# Fitting a nanobody to a phage head closure protein

A tryptophan on a strand marked this site on the phage head closure protein from *Listeria innocua*, a surface mixing hydrophobic and charged side chains. All structures and binding changes here were computed from predicted interfaces, not measured.

Target: MNKRLTFVEVKSSKDTISGQDILQNEDVFSCWYDEKQKYSDELSREVGTVLEYTKVIIIRQNQKFEIDSAWLVKMNSDLYEIEKINPAVDLDGFLLIYCRKKE

Starting nanobody: QVQLQESGGGSVQAGGSLRLSCVASGSILIIYIMDWYRQAPGKQRELVAGIFLGGSTYYGDFVKGRFTISRDNAKNTVYLQMDSLKPEDTAVYYCAALVELLGGPLGYYWGHGTQVTVSS

The two are predicted to dock like this:
Amino acid sequence: MNKRLTFVEVKSSKDTISGQDILQNEDVFSCWYDEKQKYSDELSREVGTVLEYTKVIIIRQNQKFEIDSAWLVKMNSDLYEIEKINPAVDLDGFLLIYCRKKE
Amino acid sequence: QVQLQESGGGSVQAGGSLRLSCVASGSILIIYIMDWYRQAPGKQRELVAGIFLGGSTYYGDFVKGRFTISRDNAKNTVYLQMDSLKPEDTAVYYCAALVELLGGPLGYYWGHGTQVTVSS
């Protein structure tokens, strides 16, 4: 059961007393995933690009939710930023999510 | 190039069981997700069950605990154990898989299907 992720939206609101922005993480939905392995050819192509050091996640595309690249991904209590979302194949059904661990 | 071959289909009376198998072969590096779909005449194809490489499973709502998907990664094989079969389960069952080929591209490949017929 370690292969479940949760998409998280960071929402801002105003504190009605201070007027300052309050940031809150709100879970959007969860789904199962696999981690795609990167092999030597892929790693070599990614050196020096924004995709270097990213983790690649495969999910089944959820027809009820479009994935927003501004969301975070929570896996095993760690948060990740989304760098890129690609269809895994020409057909709708699976997505590759390139993500980087948030500090 | 990947070939998926289903087996185990046939006719059974309502309340019976069948076990489907699907073997993937070809220039496979890794199979990530393996799926079973079904299609009855005049209906759209629907996902029955899926299983991730890590072992997590998904089932269509109509399954209601009656079917179990499993996989044997050493044999590149996915199974669908179908229990408590109903006439509504009559369909052609298709295996599909998300496969990374040797040399890199991901693809989603389909088998030819196996007929399952459940009679009253």
């Amino acid at each position: 059961m370690n292969k479940r992720l949760t998409f998280v939206e960071v929402k801002s609101s105003k504190d009605t007393i201070s007027g300052q922005d309050i940031l809150q993480n709100e879970d959007v939905f969860s789904c199962w995933y696999d981690e795609k392995q990167k092999y030597s050819d892929e790693l070599s192509r990614e050196v020096g690009t924004v995709l270097e050091y990213t983790k690649v996640i495969i999910i089944r595309q959820n027809q009820k939710f479009e994935i927003d690249s501004a969301w975070l991904v929570k896996m095993n209590s760690d948060l990740y930023e989304i760098e890129k979302i690609n269809p895994a194949v020409d057909l709708d059904g699976f997505l590759l999510i390139y993500c980087r661990k948030k500090e | 190039q990947v070939q998926l071959q289903e087996s185990g289909g046939g006719s059974v009376q309502a309340g019976g069981s069948l076990r489907l198998s699907c073997v993937a072969s070809g220039s496979i590096l890794i199979i990530y997700i393996m799926d079973w779909y079904r299609q009855a005449p005049g209906k759209q194809r629907e996902l029955v069950a899926g299983i991730f490489l890590g072992g997590s499973t998904y089932y269509g709502d109509f399954v209601k605990g009656r079917f179990t998907i499993s996989r044997d990664n050493a044999k590149n094989t996915v199974y669908l154990q179908m229990d408590s079969l109903k006439p509504e389960d009559t369909a052609v069952y298709y295996c599909a898989a998300l496969v990374e080929l040797l040399g890199g591209p991901l693809g989603y490949y389909w088998g030819h299907g196996t007929q399952v017929t459940v009679s009253s």

Numbering runs sequentially along each chain, not by an antibody scheme. Every mutation was made in the best nanobody so far, called the template.

## Step 1

Tyrosine 32 to phenylalanine came with serine 56 to threonine. The tyrosine had touched target Lys36 and Ile58, the serine target Trp32. My read on the prediction: probably a loss in affinity. Those contacts survived, and Thr56 added a hydrogen bond to the target's Met1 backbone, leaving the loss unexplained.

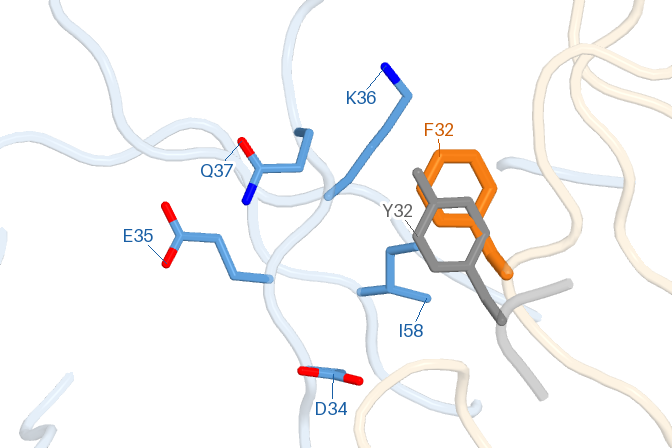
Tyrosine 32 (gray, old) to phenylalanine (orange, new), with target Lys36 and Ile58 (blue). Only one of the repeated predictions is pictured each time, with dashes for its possible hydrogen bonds; the description keeps to bonds found in a majority of the models.

## Step 2

Isoleucine 33 to lysine accompanied phenylalanine 52 to glutamate. The isoleucine had rested on target Phe94, the phenylalanine on target Trp32, Tyr33 and Asp34. This variant was dropped, predicted to bind far worse. No reliable pose emerged, plausibly because burying charges against hydrophobic surfaces is costly.

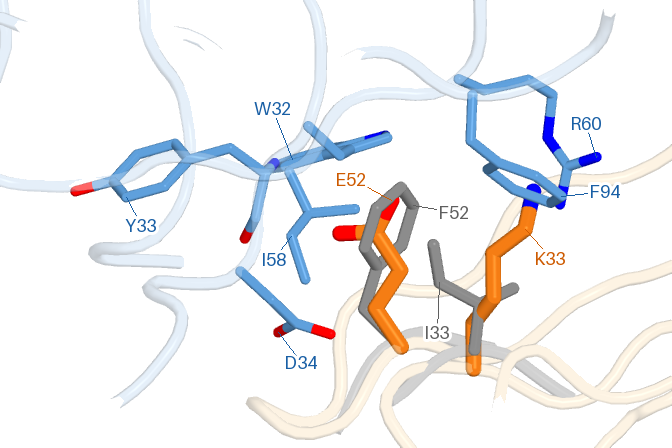
Isoleucine 33 to lysine and phenylalanine 52 to glutamate, overlaid on the template's pose near target Trp32 and Phe94.

## Step 3

Isoleucine 33 to valine shortened the side chain against target Phe94, while glycine 103 to asparagine changed a position without stable contacts. Basically, the pair left predicted binding about where it was. Val33 still reached Phe94 and Asn103 stayed free, suggesting the lost methyl group was dispensable.

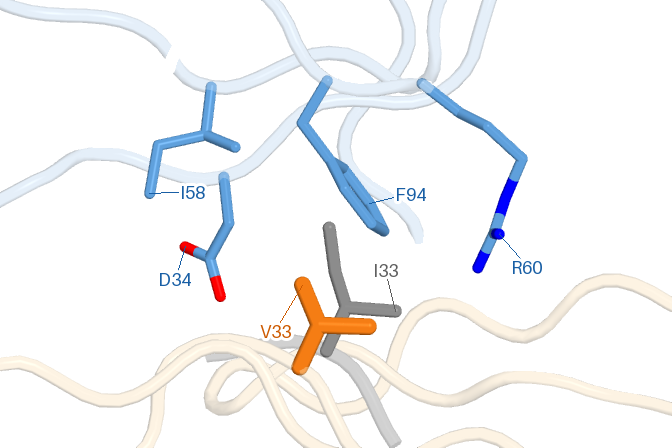
Isoleucine 33 to valine, near target Ile58 and Phe94.

## Step 4

Leucine 29 to isoleucine, beside target Tyr39, joined phenylalanine 52 to tyrosine, against target Trp32, Tyr33 and Asp34. The modelled effect on the target: a probable wash. Both replacements kept their partners, presumably because each preserved the original hydrophobic or aromatic character.

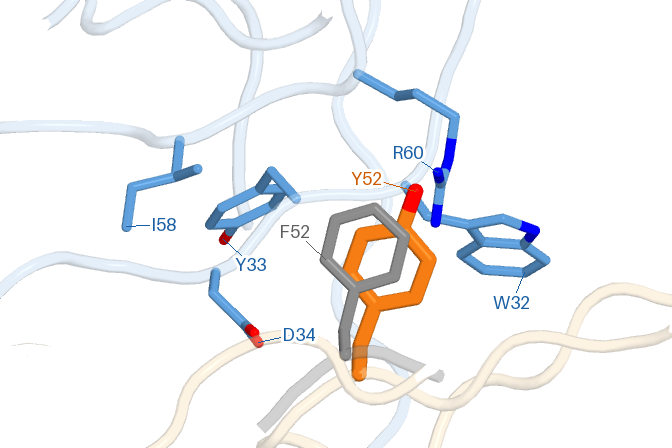
Phenylalanine 52 to tyrosine, near target Trp32, Tyr33 and Asp34.

## Step 5

Tyrosine 32 to glutamine was paired with leucine 53 to arginine. The tyrosine had contacted target Lys36 and Ile58; the leucine's backbone had hydrogen-bonded to target Asp34. My read: probably no real difference in computed affinity.

Gln32 kept only Lys36, and Arg53 merely grazed Asp34. Binder Ile33 and Phe52 picked up target Ile58, perhaps compensating.

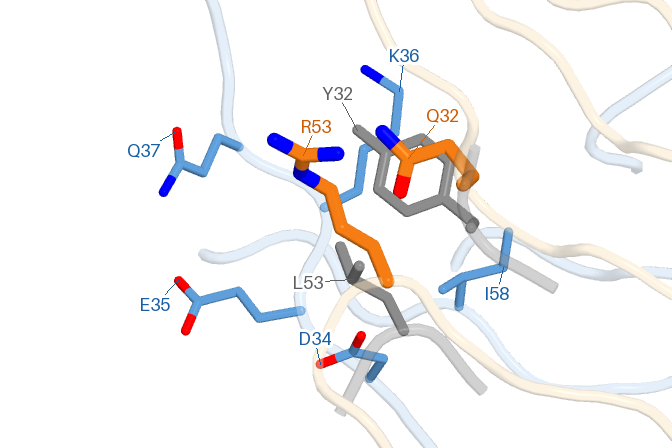
Tyrosine 32 to glutamine and leucine 53 to arginine, near target Asp34 and Lys36.

## Step 6

Isoleucine 33 to valine, against target Phe94, returned with threonine 57 to serine, at the fringe of target Trp32. The variant showed no clear predicted gain or loss. Both contacts persisted, so neither trimmed methyl group seemed important.

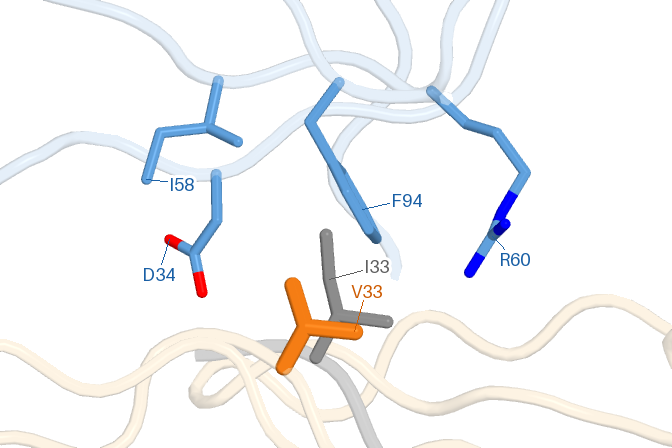
Isoleucine 33 to valine, with target Arg60 and Phe94.

## Step 7

Leucine 53 to glutamine came with leucine 106 to tyrosine. The former leucine had bonded through its backbone to target Asp34; the latter had lain against target Ala88, Val89 and Leu96. Basically, these mutations pushed modelled binding nowhere.

Tyr106 kept those partners, but Gln53 lost the bond. Binder Glu100 lost its salt bridge to target Lys36 while binder Tyr37 gained a hydrogen bond to target Arg60, possibly an even trade.

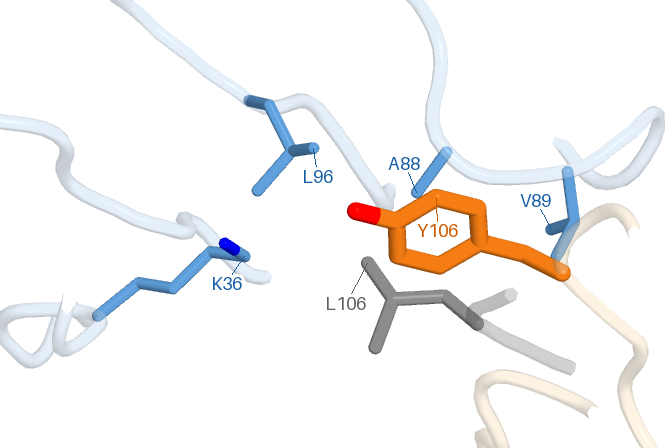
Leucine 106 to tyrosine, near target Ala88, Val89 and Leu96.

## Step 8

Leucine 29 to proline accompanied glycine 54 to isoleucine. The leucine had leaned on target Tyr39, and the glycine's backbone had bonded to target Asp34. The predicted effect on binding: probable impairment.

Pro29 scarcely reached Tyr39, and Ile54 exchanged the hydrogen bond for packing against target Lys3 and Asp34. Either replacement may also have restricted its loop's backbone.

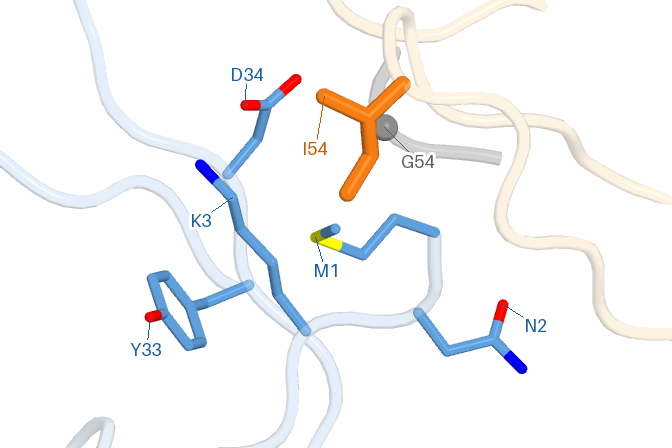
Glycine 54 to isoleucine, near target Lys3 and Asp34.

## Step 9

Isoleucine 33 to valine, facing target Phe94, was combined with leucine 102 to arginine, which replaced a residue lacking a lasting partner. My read on the model: probably no real difference. Val33 held Phe94, and Arg102 remained unengaged, its charge presumably in solvent.

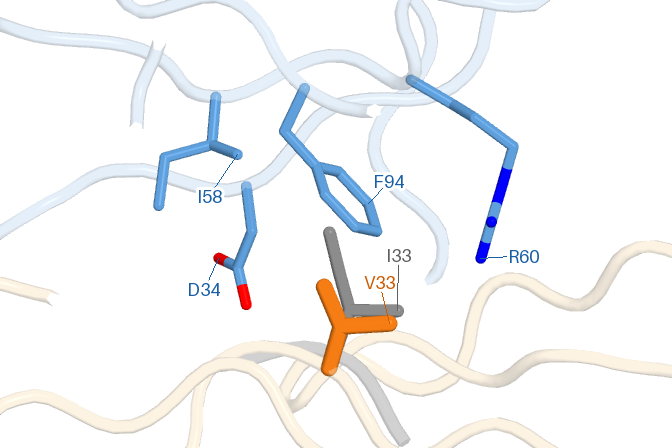
Isoleucine 33 to valine, beside target Ile58 and Phe94.

## Step 10

Leucine 29 to valine and phenylalanine 52 to valine shrank side chains touching, respectively, target Tyr39 and target Trp32 through Asp34. The variant was set aside, expected to bind worse. It could not be placed confidently, perhaps because valine could not cover what the ring had.

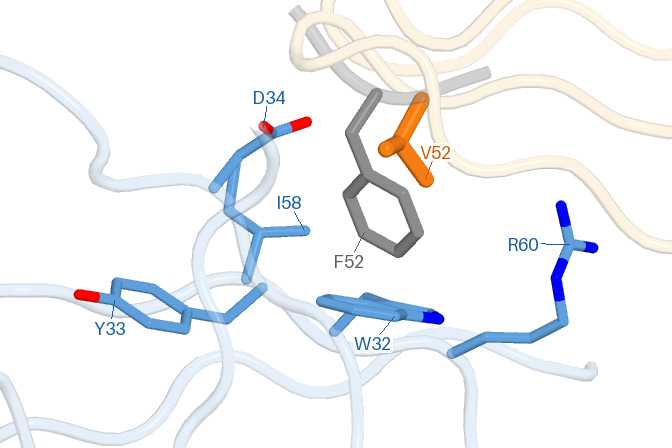
Phenylalanine 52 to valine, near target Trp32 and Tyr33.

## Step 11

Leucine 29 to histidine, at target Tyr39, joined tyrosine 32 to tryptophan, at target Lys36 and Ile58. Basically, the pair pushed predicted binding downward. Yet the old packing remained, His29 hydrogen-bonded to Tyr39, and the new tryptophan also reached target Glu35. The contacts did not explain the decline.

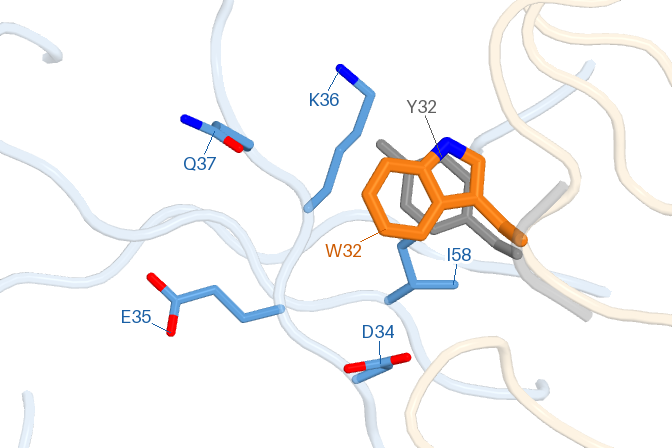
Tyrosine 32 to tryptophan, near target Glu35, Lys36 and Ile58.

## Step 12

Leucine 53 to arginine returned with threonine 57 to alanine. The leucine had offered target Asp34 a backbone hydrogen bond, and the threonine had brushed target Trp32. The computed effect on binding: probable improvement. This became the template.

Arg53 formed a salt bridge with Asp34, while Ala57 stayed marginal. Binder Ile30 met target Gln37 and binder Tyr37 bonded to target Arg60, though binder Gly54 lost its bond to Asp34. Charge pairing plausibly helped, but the same arginine had made no bridge in step 5, so neither mutation earned sole credit.

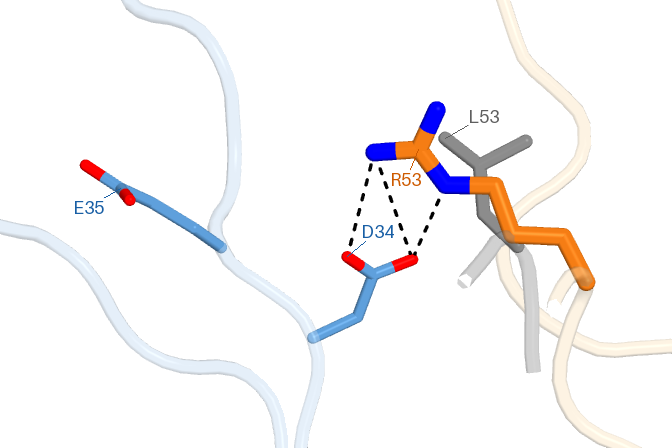
Leucine 53 to arginine, near target Asp34 and Glu35.

## Step 13

Phenylalanine 52 to valine came with leucine 106 to asparagine. In this template, the ring had touched target Trp32 and Tyr33, the leucine target Lys36 and Leu96. My read: probably a large loss in predicted affinity. No dependable pose remained, consistent with stripping hydrophobic surface from two loops at once.

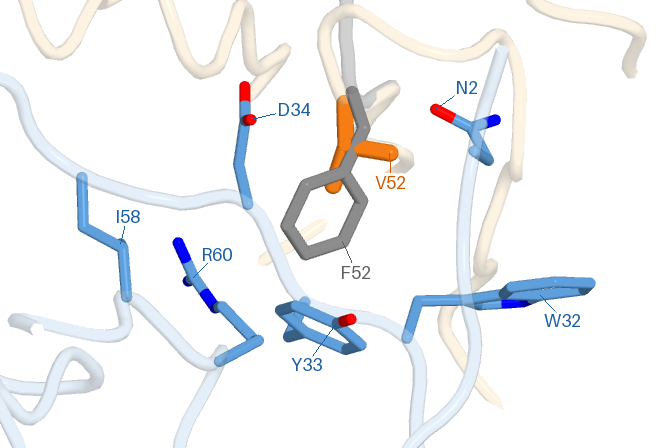
Phenylalanine 52 to valine, overlaid on the template's pose near target Trp32 and Tyr33.

## Step 14

Isoleucine 33 to valine, against target Phe94, accompanied serine 56 to glycine. The serine had touched target Asn2 and Trp32, hydrogen-bonding to the former. This variant was a keeper, predicted to bind better, and became the template.

Val33 retained Phe94, and Gly56 bonded to Asn2 through its backbone. Binder Ala57 gained a backbone hydrogen bond to target Trp32 and binder Phe52 reached target Ile59, although binder Leu106 left target Leu96. Smaller residues and glycine's flexibility may have let CDR2 settle closer, but neither mutation was tested alone.

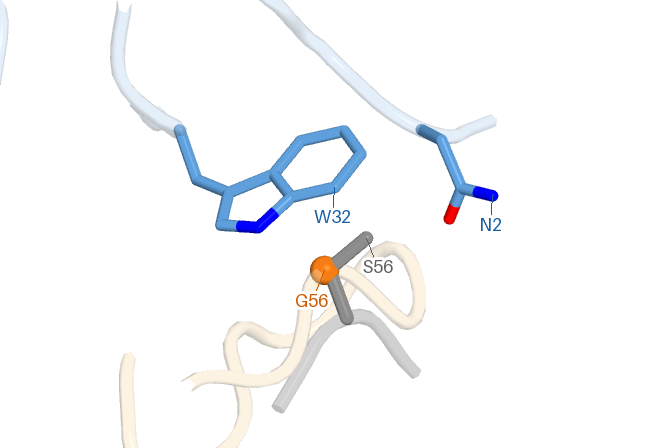
Serine 56 to glycine, near target Asn2 and Trp32.

## Step 15

Phenylalanine 52 to isoleucine was paired with leucine 106 to arginine. The ring had spanned target Trp32, Tyr33, Asp34, Ile58 and Ile59; the leucine had touched target Lys36. Basically, the pair pushed modelled binding sharply downward. The pose became uncertain. Isoleucine may have substituted poorly for a flat ring, and Lys36 may have repelled the arginine.

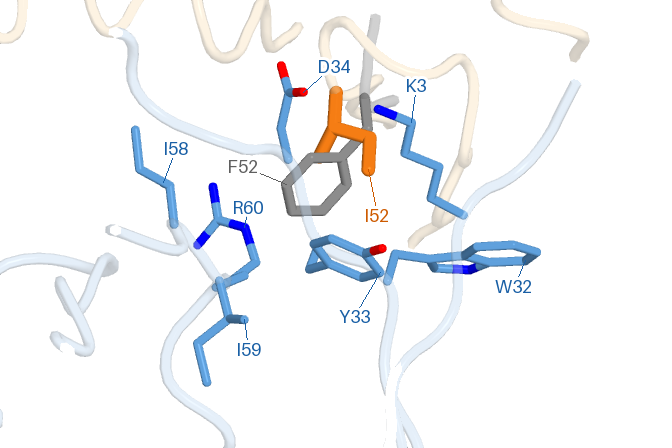
Phenylalanine 52 to isoleucine, near target Trp32, Tyr33 and Ile59.

## Step 16

Alanine 57 to isoleucine joined tyrosine 58 to glycine. The alanine's backbone had bonded to target Trp32, and the tyrosine had rested on target Arg60. The predicted effect on binding: a probable wash, so the template stayed.

Ile57 kept the backbone bond. Arg60 lost both the ring contact and its hydrogen bond with binder Tyr37, suggesting these were dispensable or offset.

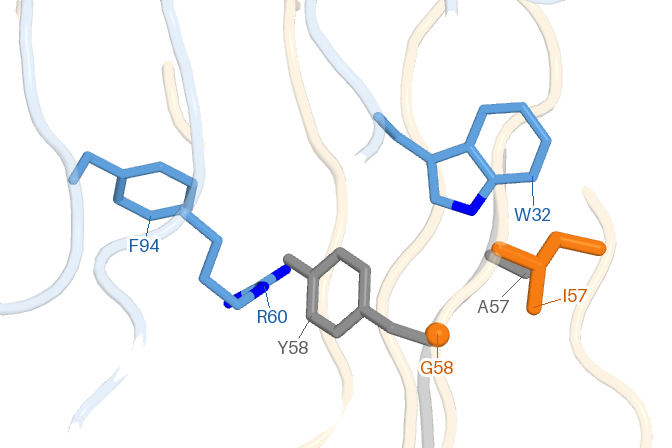
Alanine 57 to isoleucine and tyrosine 58 to glycine, near target Trp32 and Arg60.

## What this target wants

The best design, from step 14, was predicted to bind far better than the start, with moderate confidence in its interface. It carried isoleucine 33 to valine, leucine 53 to arginine, serine 56 to glycine and threonine 57 to alanine.

Final nanobody: QVQLQESGGGSVQAGGSLRLSCVASGSILIIYVMDWYRQAPGKQRELVAGIFRGGGAYYGDFVKGRFTISRDNAKNTVYLQMDSLKPEDTAVYYCAALVELLGGPLGYYWGHGTQVTVSS

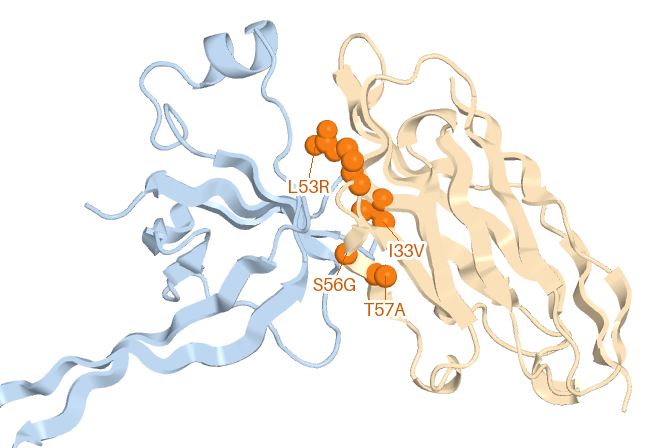
The final complex, with the target pale blue, the binder pale orange and mutated side chains as orange spheres.

The predictions favored an aromatic ring at binder position 52, against target Trp32 and Tyr33, and valine or isoleucine at 33, against target Phe94. Binder Leu98 and Tyr108, never varied, also covered Phe94. In CDR2, they favored Arg53 together with Ala57, then Gly56 alongside CDR1's Val33, giving a salt bridge to target Asp34 and backbone bonds to target Asn2 and Trp32. The binder's unchanged Asp35 and Glu100 paired with target Arg60 and Lys36, respectively.

The predictions disfavored every variant lacking the ring at 52, including those adding charge at 33 or 106. Pairs that put proline at 29 and bulk at 54, or swapped the binder's Tyr32 for another aromatic, also fared worse. Because mutations always came in pairs, these preferences remained inferences.